Changes to a minibinder against 4-hydroxy-4-methyl-2-oxoglutarate aldolase

The target is 4-hydroxy-4-methyl-2-oxoglutarate aldolase from Noviherbaspirillum.

Target sequence: MNQASTSDLHDACMNNPECQLQVARPGLKSFGAKPVYNGEITTVAASNGAPLRLRDQLSEPGQQRVLVVEGGGHAAEWALLGDKLSQLALDNGWSGVVLNGYVRDVATLRNIPLGIHALGSISSRPRWPAHIQAMHDIALAFQGVRFLPGQWLYADEDGIVVVARRITV

Starting binder sequence: QLEEIARRLKALVESGESDEEFVEILRLYFKEDGEEDDRTHRSFEKVYRAYKADPSPEIAAQLRIFATIAVEIYYVDHRRDFHHQ

Predicted starting complex, target first:
């Protein structure tokens, strides 16, 4: 089933306030083998100095959802998503991961048919503190978008758009 | 008032400095935004109280994530900050 392009979704929604259309600014790059994806948003936040273990979230049944991750933005010191966690997400039925932060294992990620957007890549990973917990199910904001659990995210080669609920075209 | 708090918070987030003023400015931001049962506000209060009980670099780093979120939400909501990324 072909997804409508984000450009077409923008045009369909731009005069309809009920869509609550938001368009992400440039700055997120595609890393997975599936640049076109969509799903219901769920959220998690990591700290830059005490990195989130995304394994807890990505171990849950994905149900074609997109995990939106606050990872510290450009100031992040570590990659939060690599090849093993990306494969876990795919295996559990996640549609994608959108990360305000960095990935690693880029060459391998190109072969994993998961939607992946991030600011870029960095070689390092965090040392895991034993008792830092994820902050999940909270509002996030980056690239000019407010991400709320339950919204719907669409991504393609042009970018990312977010709307209040799934659009059936 | 909220605009000035947000401006100060943005400057502190961008500087990368960790200090006690940062934490209290962040708390003032959440107090002034008016969302009493927001999931984000409740999560912030939990981390803030943990920090006040045991101020560690790990918990301070979590508060810096809340600061990043708060600044981005403020500027998304007020639209005048799309050029301040």
């Amino acid at each position: 089933m072909n997804q409508a392009s984000t450009s077409d979704l923008h045009d369909a929604c731009m005069n309809n306030p009920e869509c609550q259309l938001q368009v992400a600014r440039p700055g997120l790059k595609s890393f997975g083998a599936k640049p076109v994806y969509n799903g219901e948003i769920t959220t998690v936040a990591a700290s830059n100095g005490a990195p989130l273990r995304l394994r807890d979230q990505l171990s849950e049944p994905g149900q074609q959802r997109v995990l939106v991750v606050e990872g510290g933005g450009h100031a992040a010191e570590w990659a939060l998503l690599g090849d093993k966690l990306s494969q876990l997400a795919l295996d559990n039925g996640w549609s994608g991961v959108v990360l305000n932060g960095y990935v690693r294992d880029v060459a391998t990620l190109r072969n994993i048919p998961l939607g992946i957007h991030a600011l870029g890549s960095i070689s390092s990973r965090p040392r895991w503190p034993a008792h830092i917990q994820a902050m999940h199910d909270i509002a996030l904001a980056f690239q000019g978008v407010r991400f709320l659990p339950g919204q719907w995210l669409y991504a393609d080669e042009d970018g990312i758009v977010v709307v209040a609920r799934r659009i059936t075209v | 008032q909220l605009e000035e708090i947000a401006r100060r918070l943005k400057a502190l987030v961008e500087s990368g400095e960790s200090d006690e003023e940062f934490v209290e400015i962040l708390r003032l931001y959440f107090k002034e935004d008016g969302e009493e049962d927001d999931r984000t506000h409740r999560s912030f209060e939990k981390v803030y109280r943990a920090y006040k009980a045991d101020p560690s670099p790990e918990i301070a780093a979590q508060l810096r994530i809340f600061a990043t979120i708060a600044v981005e939400i403020y500027y998304v909501d007020h639209r005048r900050d799309f050029h301040h990324q």

Every structure here, and every gain, loss or lack of effect, is computed rather than measured.

The first variant makes the change I65H in helix 4 of the binder. The starting design has no reliable placement on the target, so the isoleucine's contacts are unknown. Predicted affinity falls. The variant cannot be placed either, though histidine may be too polar for this position. The starting design remains the parent, the best design so far, on which each change is made.

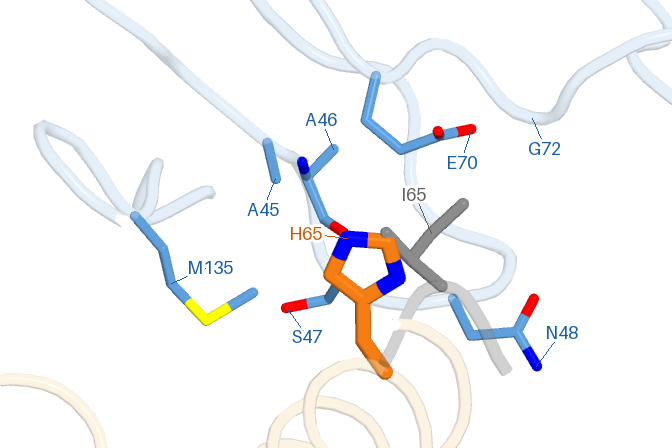
I65H, with the old side chain in gray, the new one in orange and target residues, including A46, S47 and M135, in blue. Only one of the repeated predictions is pictured each time, with dashes for its possible hydrogen bonds; the text counts only contacts that most of the models share.

V47L lengthens a hydrophobic side chain in the binder's helix 3, whose partners are likewise unknown. By the model, binding is about as likely as before. The extra carbon leaves the docking unresolved, and valine stays.

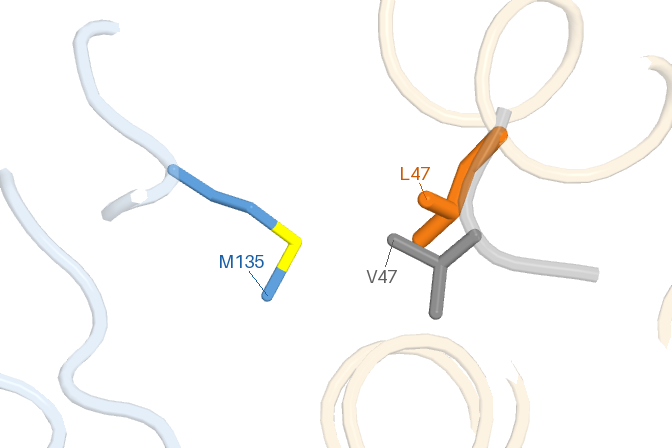
V47L, shown with target M135.

I69R replaces another helix 4 isoleucine of uncertain contacts with a long, positively charged residue. The result is a poorer predicted binder. It still lacks a trustworthy pose, so a cost from putting charge in a hydrophobic spot is only a guess.

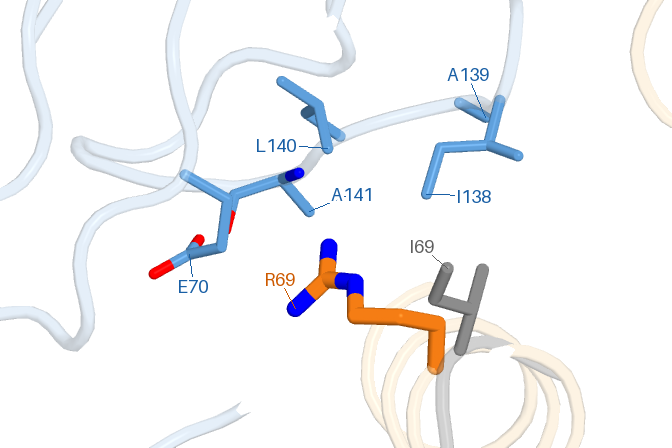
I69R near target E70, I138 and L140, with the old binder laid onto the new pose.

F82Q exchanges an aromatic ring with no assignable partner for an amide, in the loop near the binder's C-terminus. The change is computed to be neutral, and the placement stays uncertain.

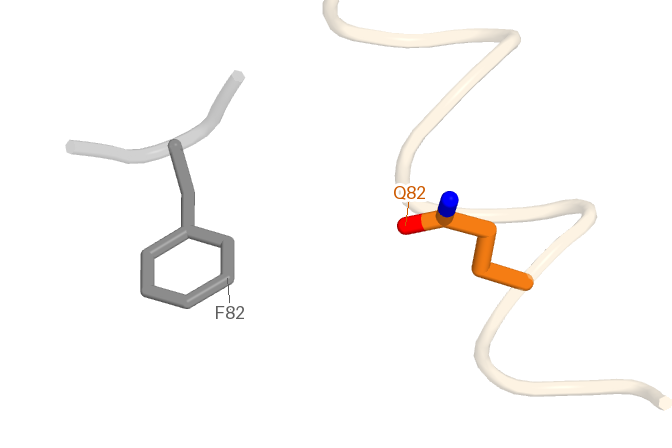
F82Q, with the old binder laid onto the new pose and no target residue close enough to draw.

A61S adds a hydroxyl to a small helix 4 residue whose contacts are also undefined. Predicted affinity holds roughly level. No dependable interface emerges, and the parent keeps its alanine.

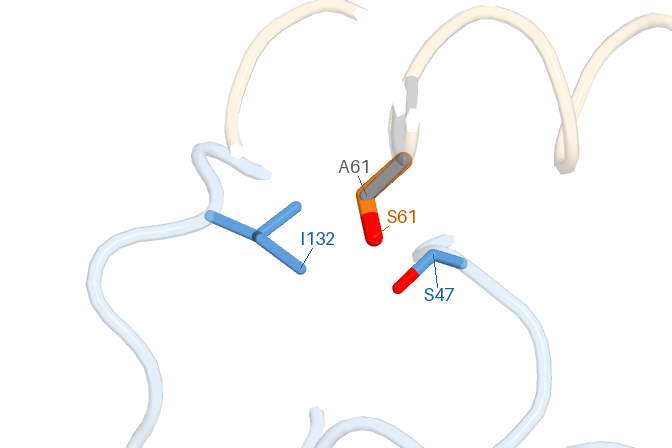
A61S near target S47 and I132, with the old binder laid onto the new pose.

F82W returns to the binder's loop phenylalanine and enlarges the ring. The variant is neither a better nor a poorer predicted binder, and its docking remains unsettled. Since glutamine and tryptophan fare alike, this position probably matters little in the starting design.

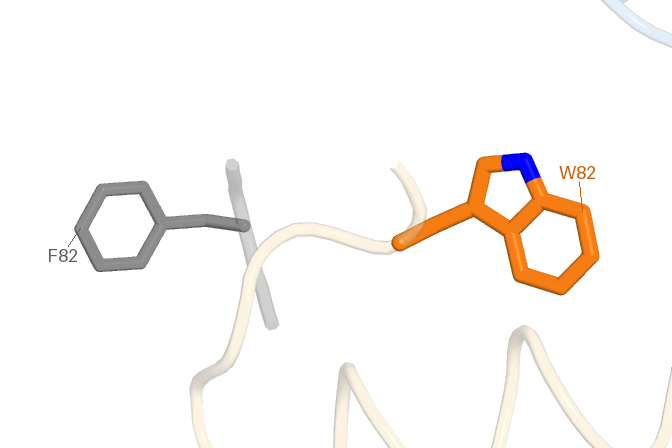
F82W, with the old binder laid onto the new pose and no target residue in drawing range.

F66L swaps a helix 4 phenylalanine, again without known contacts, for a smaller aliphatic side chain. Predicted affinity rises. The binder now takes a well-defined position, with L66 against target M135. Leucine may fit beside that methionine where the rigid ring could not. This variant becomes the parent.

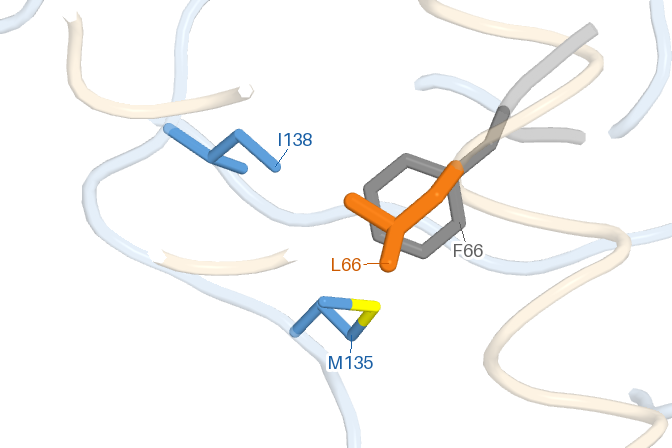
F66L, shown with target M135 and I138.

T40N alters a helix 3 threonine that only grazes target I138 and A139. The change is computed to be favorable. N40 rests against A139 and hydrogen-bonds to its backbone, which the longer amide probably reaches more easily than threonine's hydroxyl does. Elsewhere, binder D38 gains a salt bridge with target R146, while binder E58 loses its packing against target I132. The parent now carries F66L+T40N.

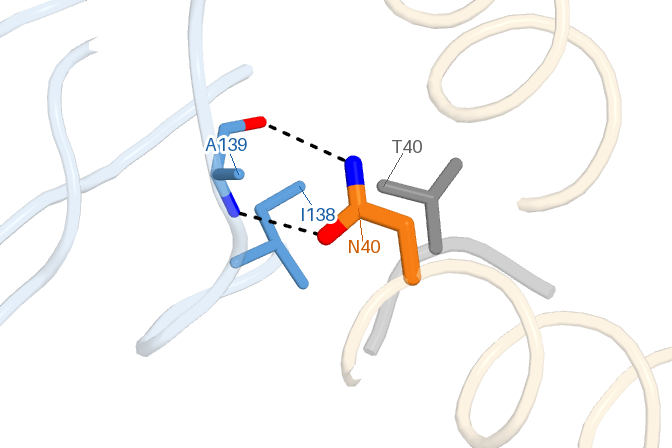
T40N, shown with target I138 and A139.

D77N removes the charge from a helix 4 aspartate that forms a salt bridge with target R146. By the model, this variant is far less likely to bind. It no longer has a reliable pose. Asparagine is nearly the same size as aspartate, which suggests that the negative charge facing R146 is what matters. D77 is kept.

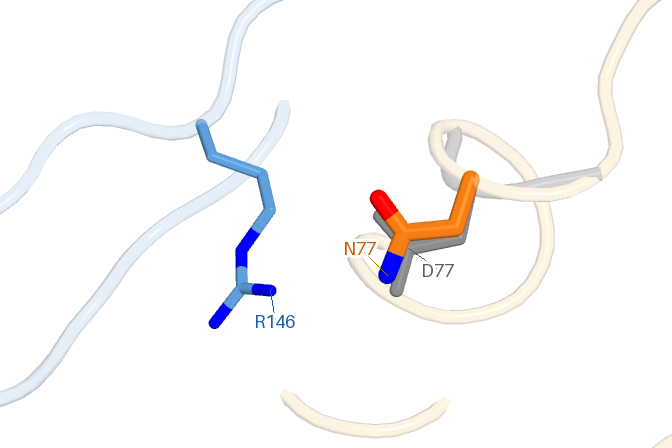
D77N near target R146, with the variant laid onto the parent's pose.

S43M puts a long, flexible, hydrophobic side chain in helix 3, where serine makes only glancing contact with target M135 and I138. The variant is a better predicted binder. M43 nestles against both, probably covering a nonpolar patch that serine is too short to fill. Helix 4 contacts shift too: binder Q62 gains a hydrogen bond to the backbone of target Q133, binder I69 trades target I138 for E70, and binder I65 loses target A45. The parent becomes F66L+T40N+S43M.

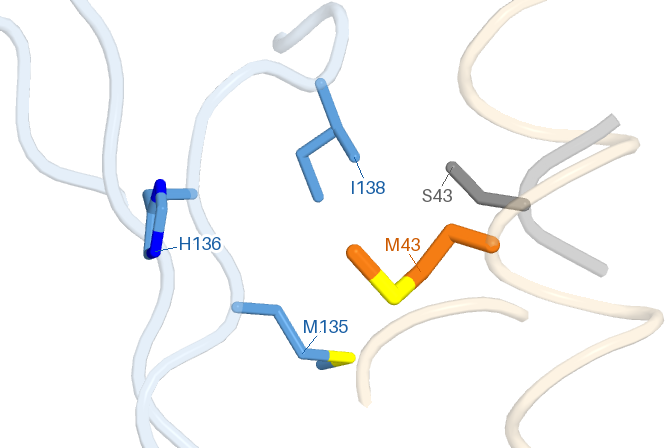
S43M, shown with target M135, H136 and I138.

E58L makes a helix 4 glutamate hydrophobic at a point where it just brushes target H131. Predicted affinity falls sharply, and the binder can no longer be placed with confidence. So faint a contact does not explain so large a loss. The glutamate stays.

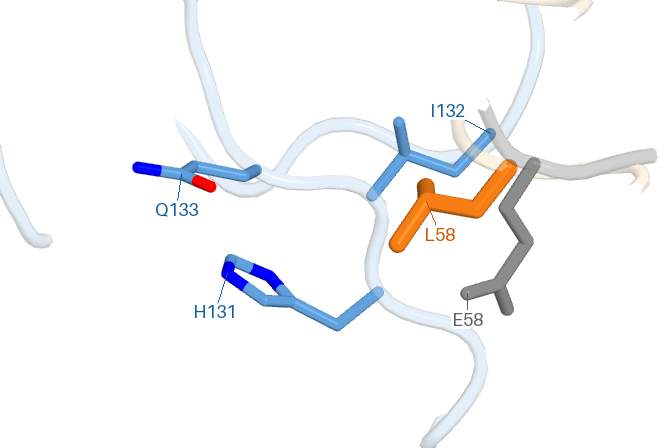
E58L near target H131, I132 and Q133, with the variant laid onto the parent's pose.

I65Y revisits binder position 65, where isoleucine now lies against target A46, S47 and M135. The change is computed to be unfavorable. Yet tyrosine keeps those partners, adds target A45 and E70, and hydrogen-bonds to the backbone of A46, E70 and G72. Added contacts evidently do not ensure a better prediction. Together with I65H, this may reflect a cost of burying a polar ring here.

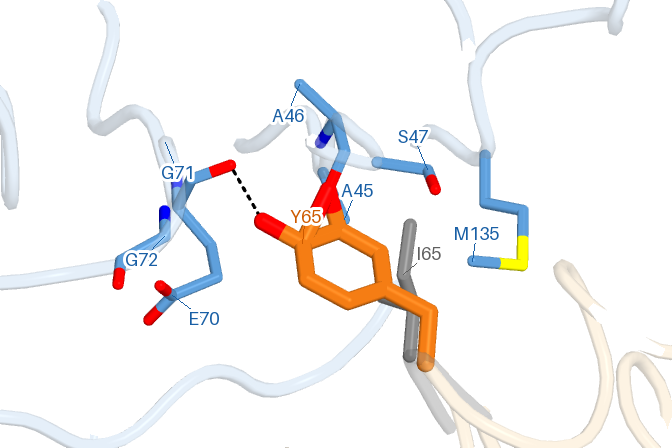
I65Y among target A45, A46, S47, E70, G72 and M135.

R39G removes the side chain of a helix 3 arginine that forms a salt bridge with target D137, hydrogen-bonds to that residue's backbone and leans on target I138 and P149. The model finds this variant less likely to bind. Glycine retains only a trace of contact with I138. The lost interactions are the likely cause, and glycine may also loosen the helix. The parent is unchanged.

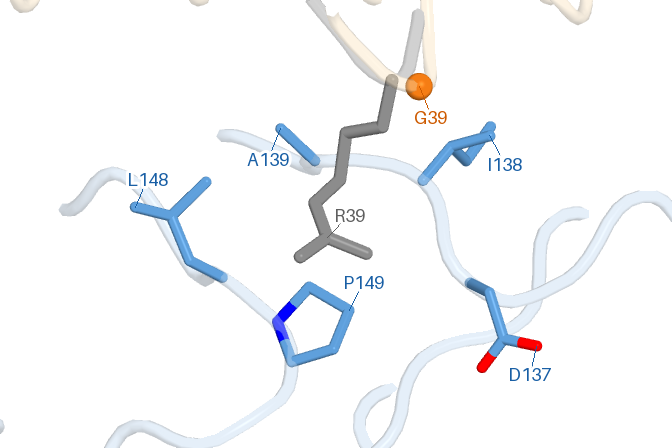
R39G, shown with target D137, I138 and P149.

Y29F takes the hydroxyl off a helix 2 tyrosine that has no lasting contact with the target. Predicted affinity is essentially unchanged. Phenylalanine finds no steady partner either, as expected for a position outside the interface, and the change is not carried forward.

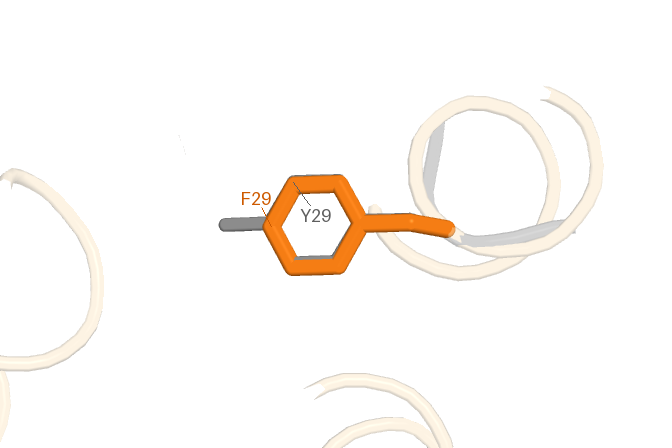
Y29F, with no target residue near enough to draw.

E72Q neutralizes a helix 4 glutamate that touches target A141 and sits close to the like charge of target E70. The computed effect is about neutral. Q72 keeps the A141 contact, and binder N40 picks up target I138. Perhaps the repulsion is weak or screened by water, leaving little to gain from removing it. The parent keeps E72.

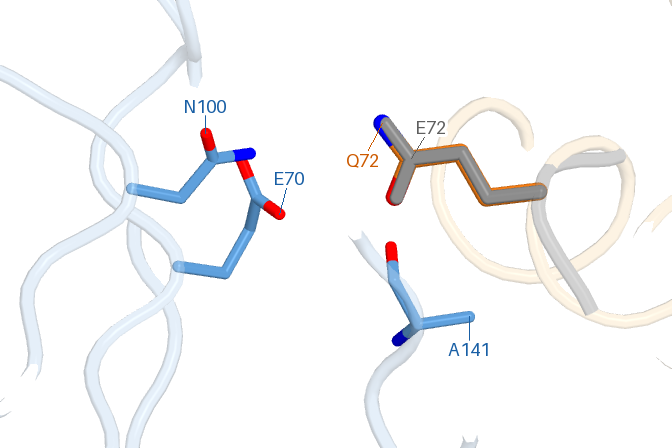
E72Q, shown with target E70, N100 and A141.

I73H places a polar ring in helix 4, where isoleucine sits against target A139, A141 and R146. This is a much poorer predicted binder. It docks differently, with H73 making no consistent contact with the target. Isoleucine probably anchors the parent's pose by covering the two alanines and the nonpolar part of the arginine, and it is retained.

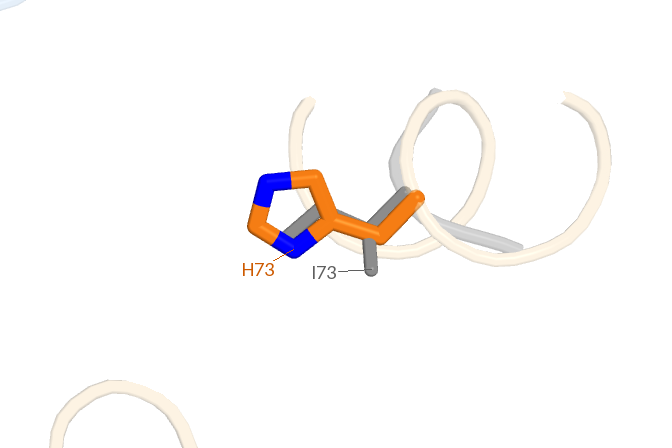
I73H, with the old binder laid onto the new pose and no target residue close enough to draw.

N40V puts a branched, nonpolar side chain in place of the helix 3 asparagine that touches target A139 and hydrogen-bonds to its backbone. Predicted affinity falls steeply. Valine still touches A139 but cannot make the hydrogen bond. Also gone are the salt bridge from binder R39 to target D137, the hydrogen bond from binder Q62 to target Q133, and the packing of binder I69 against target E70. Asparagine outperforms both threonine and valine, suggesting that its amide helps hold the wider interface in register.

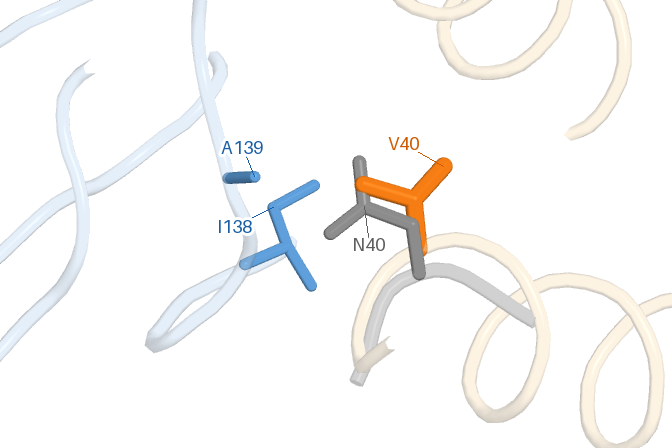
N40V, shown with target I138 and A139.

The best design overall is F66L+T40N+S43M, a far better predicted binder than the start, with a confidently modelled interface.

Final binder sequence: QLEEIARRLKALVESGESDEEFVEILRLYFKEDGEEDDRNHRMFEKVYRAYKADPSPEIAAQLRILATIAVEIYYVDHRRDFHHQ

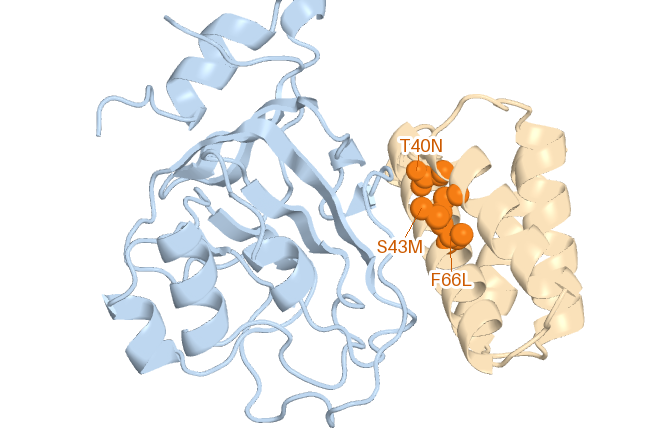
The final complex, with the target in pale blue, the binder in pale orange and the side chains that differ from the start as orange spheres.

The predictions favor a binder that presents nonaromatic, hydrophobic side chains from helices 3 and 4. Around target M135, they prefer leucine to phenylalanine at binder position 66, methionine to serine at 43, and isoleucine to histidine or tyrosine at 65. Binder I69 and I73 extend this surface over target A139, L140 and A141. Binder V76 continues it to target G144 and V145, though that position is untested.

Alongside this packing, the predictions favor specific polar partners on the binder: asparagine at 40 for the backbone of target A139, arginine at 39 for target D137, and a negative charge at 77 for target R146. Binder D38 and Q62 add modelled links to target R146 and Q133, but no variant tests them directly.

The largest predicted losses come from neutralizing binder D77 or from placing valine at 40, histidine at 73 or, for unclear reasons, leucine at 58. The predictions also disfavor glycine at 39, polar rings at 65 and, in the starting design, arginine at 69.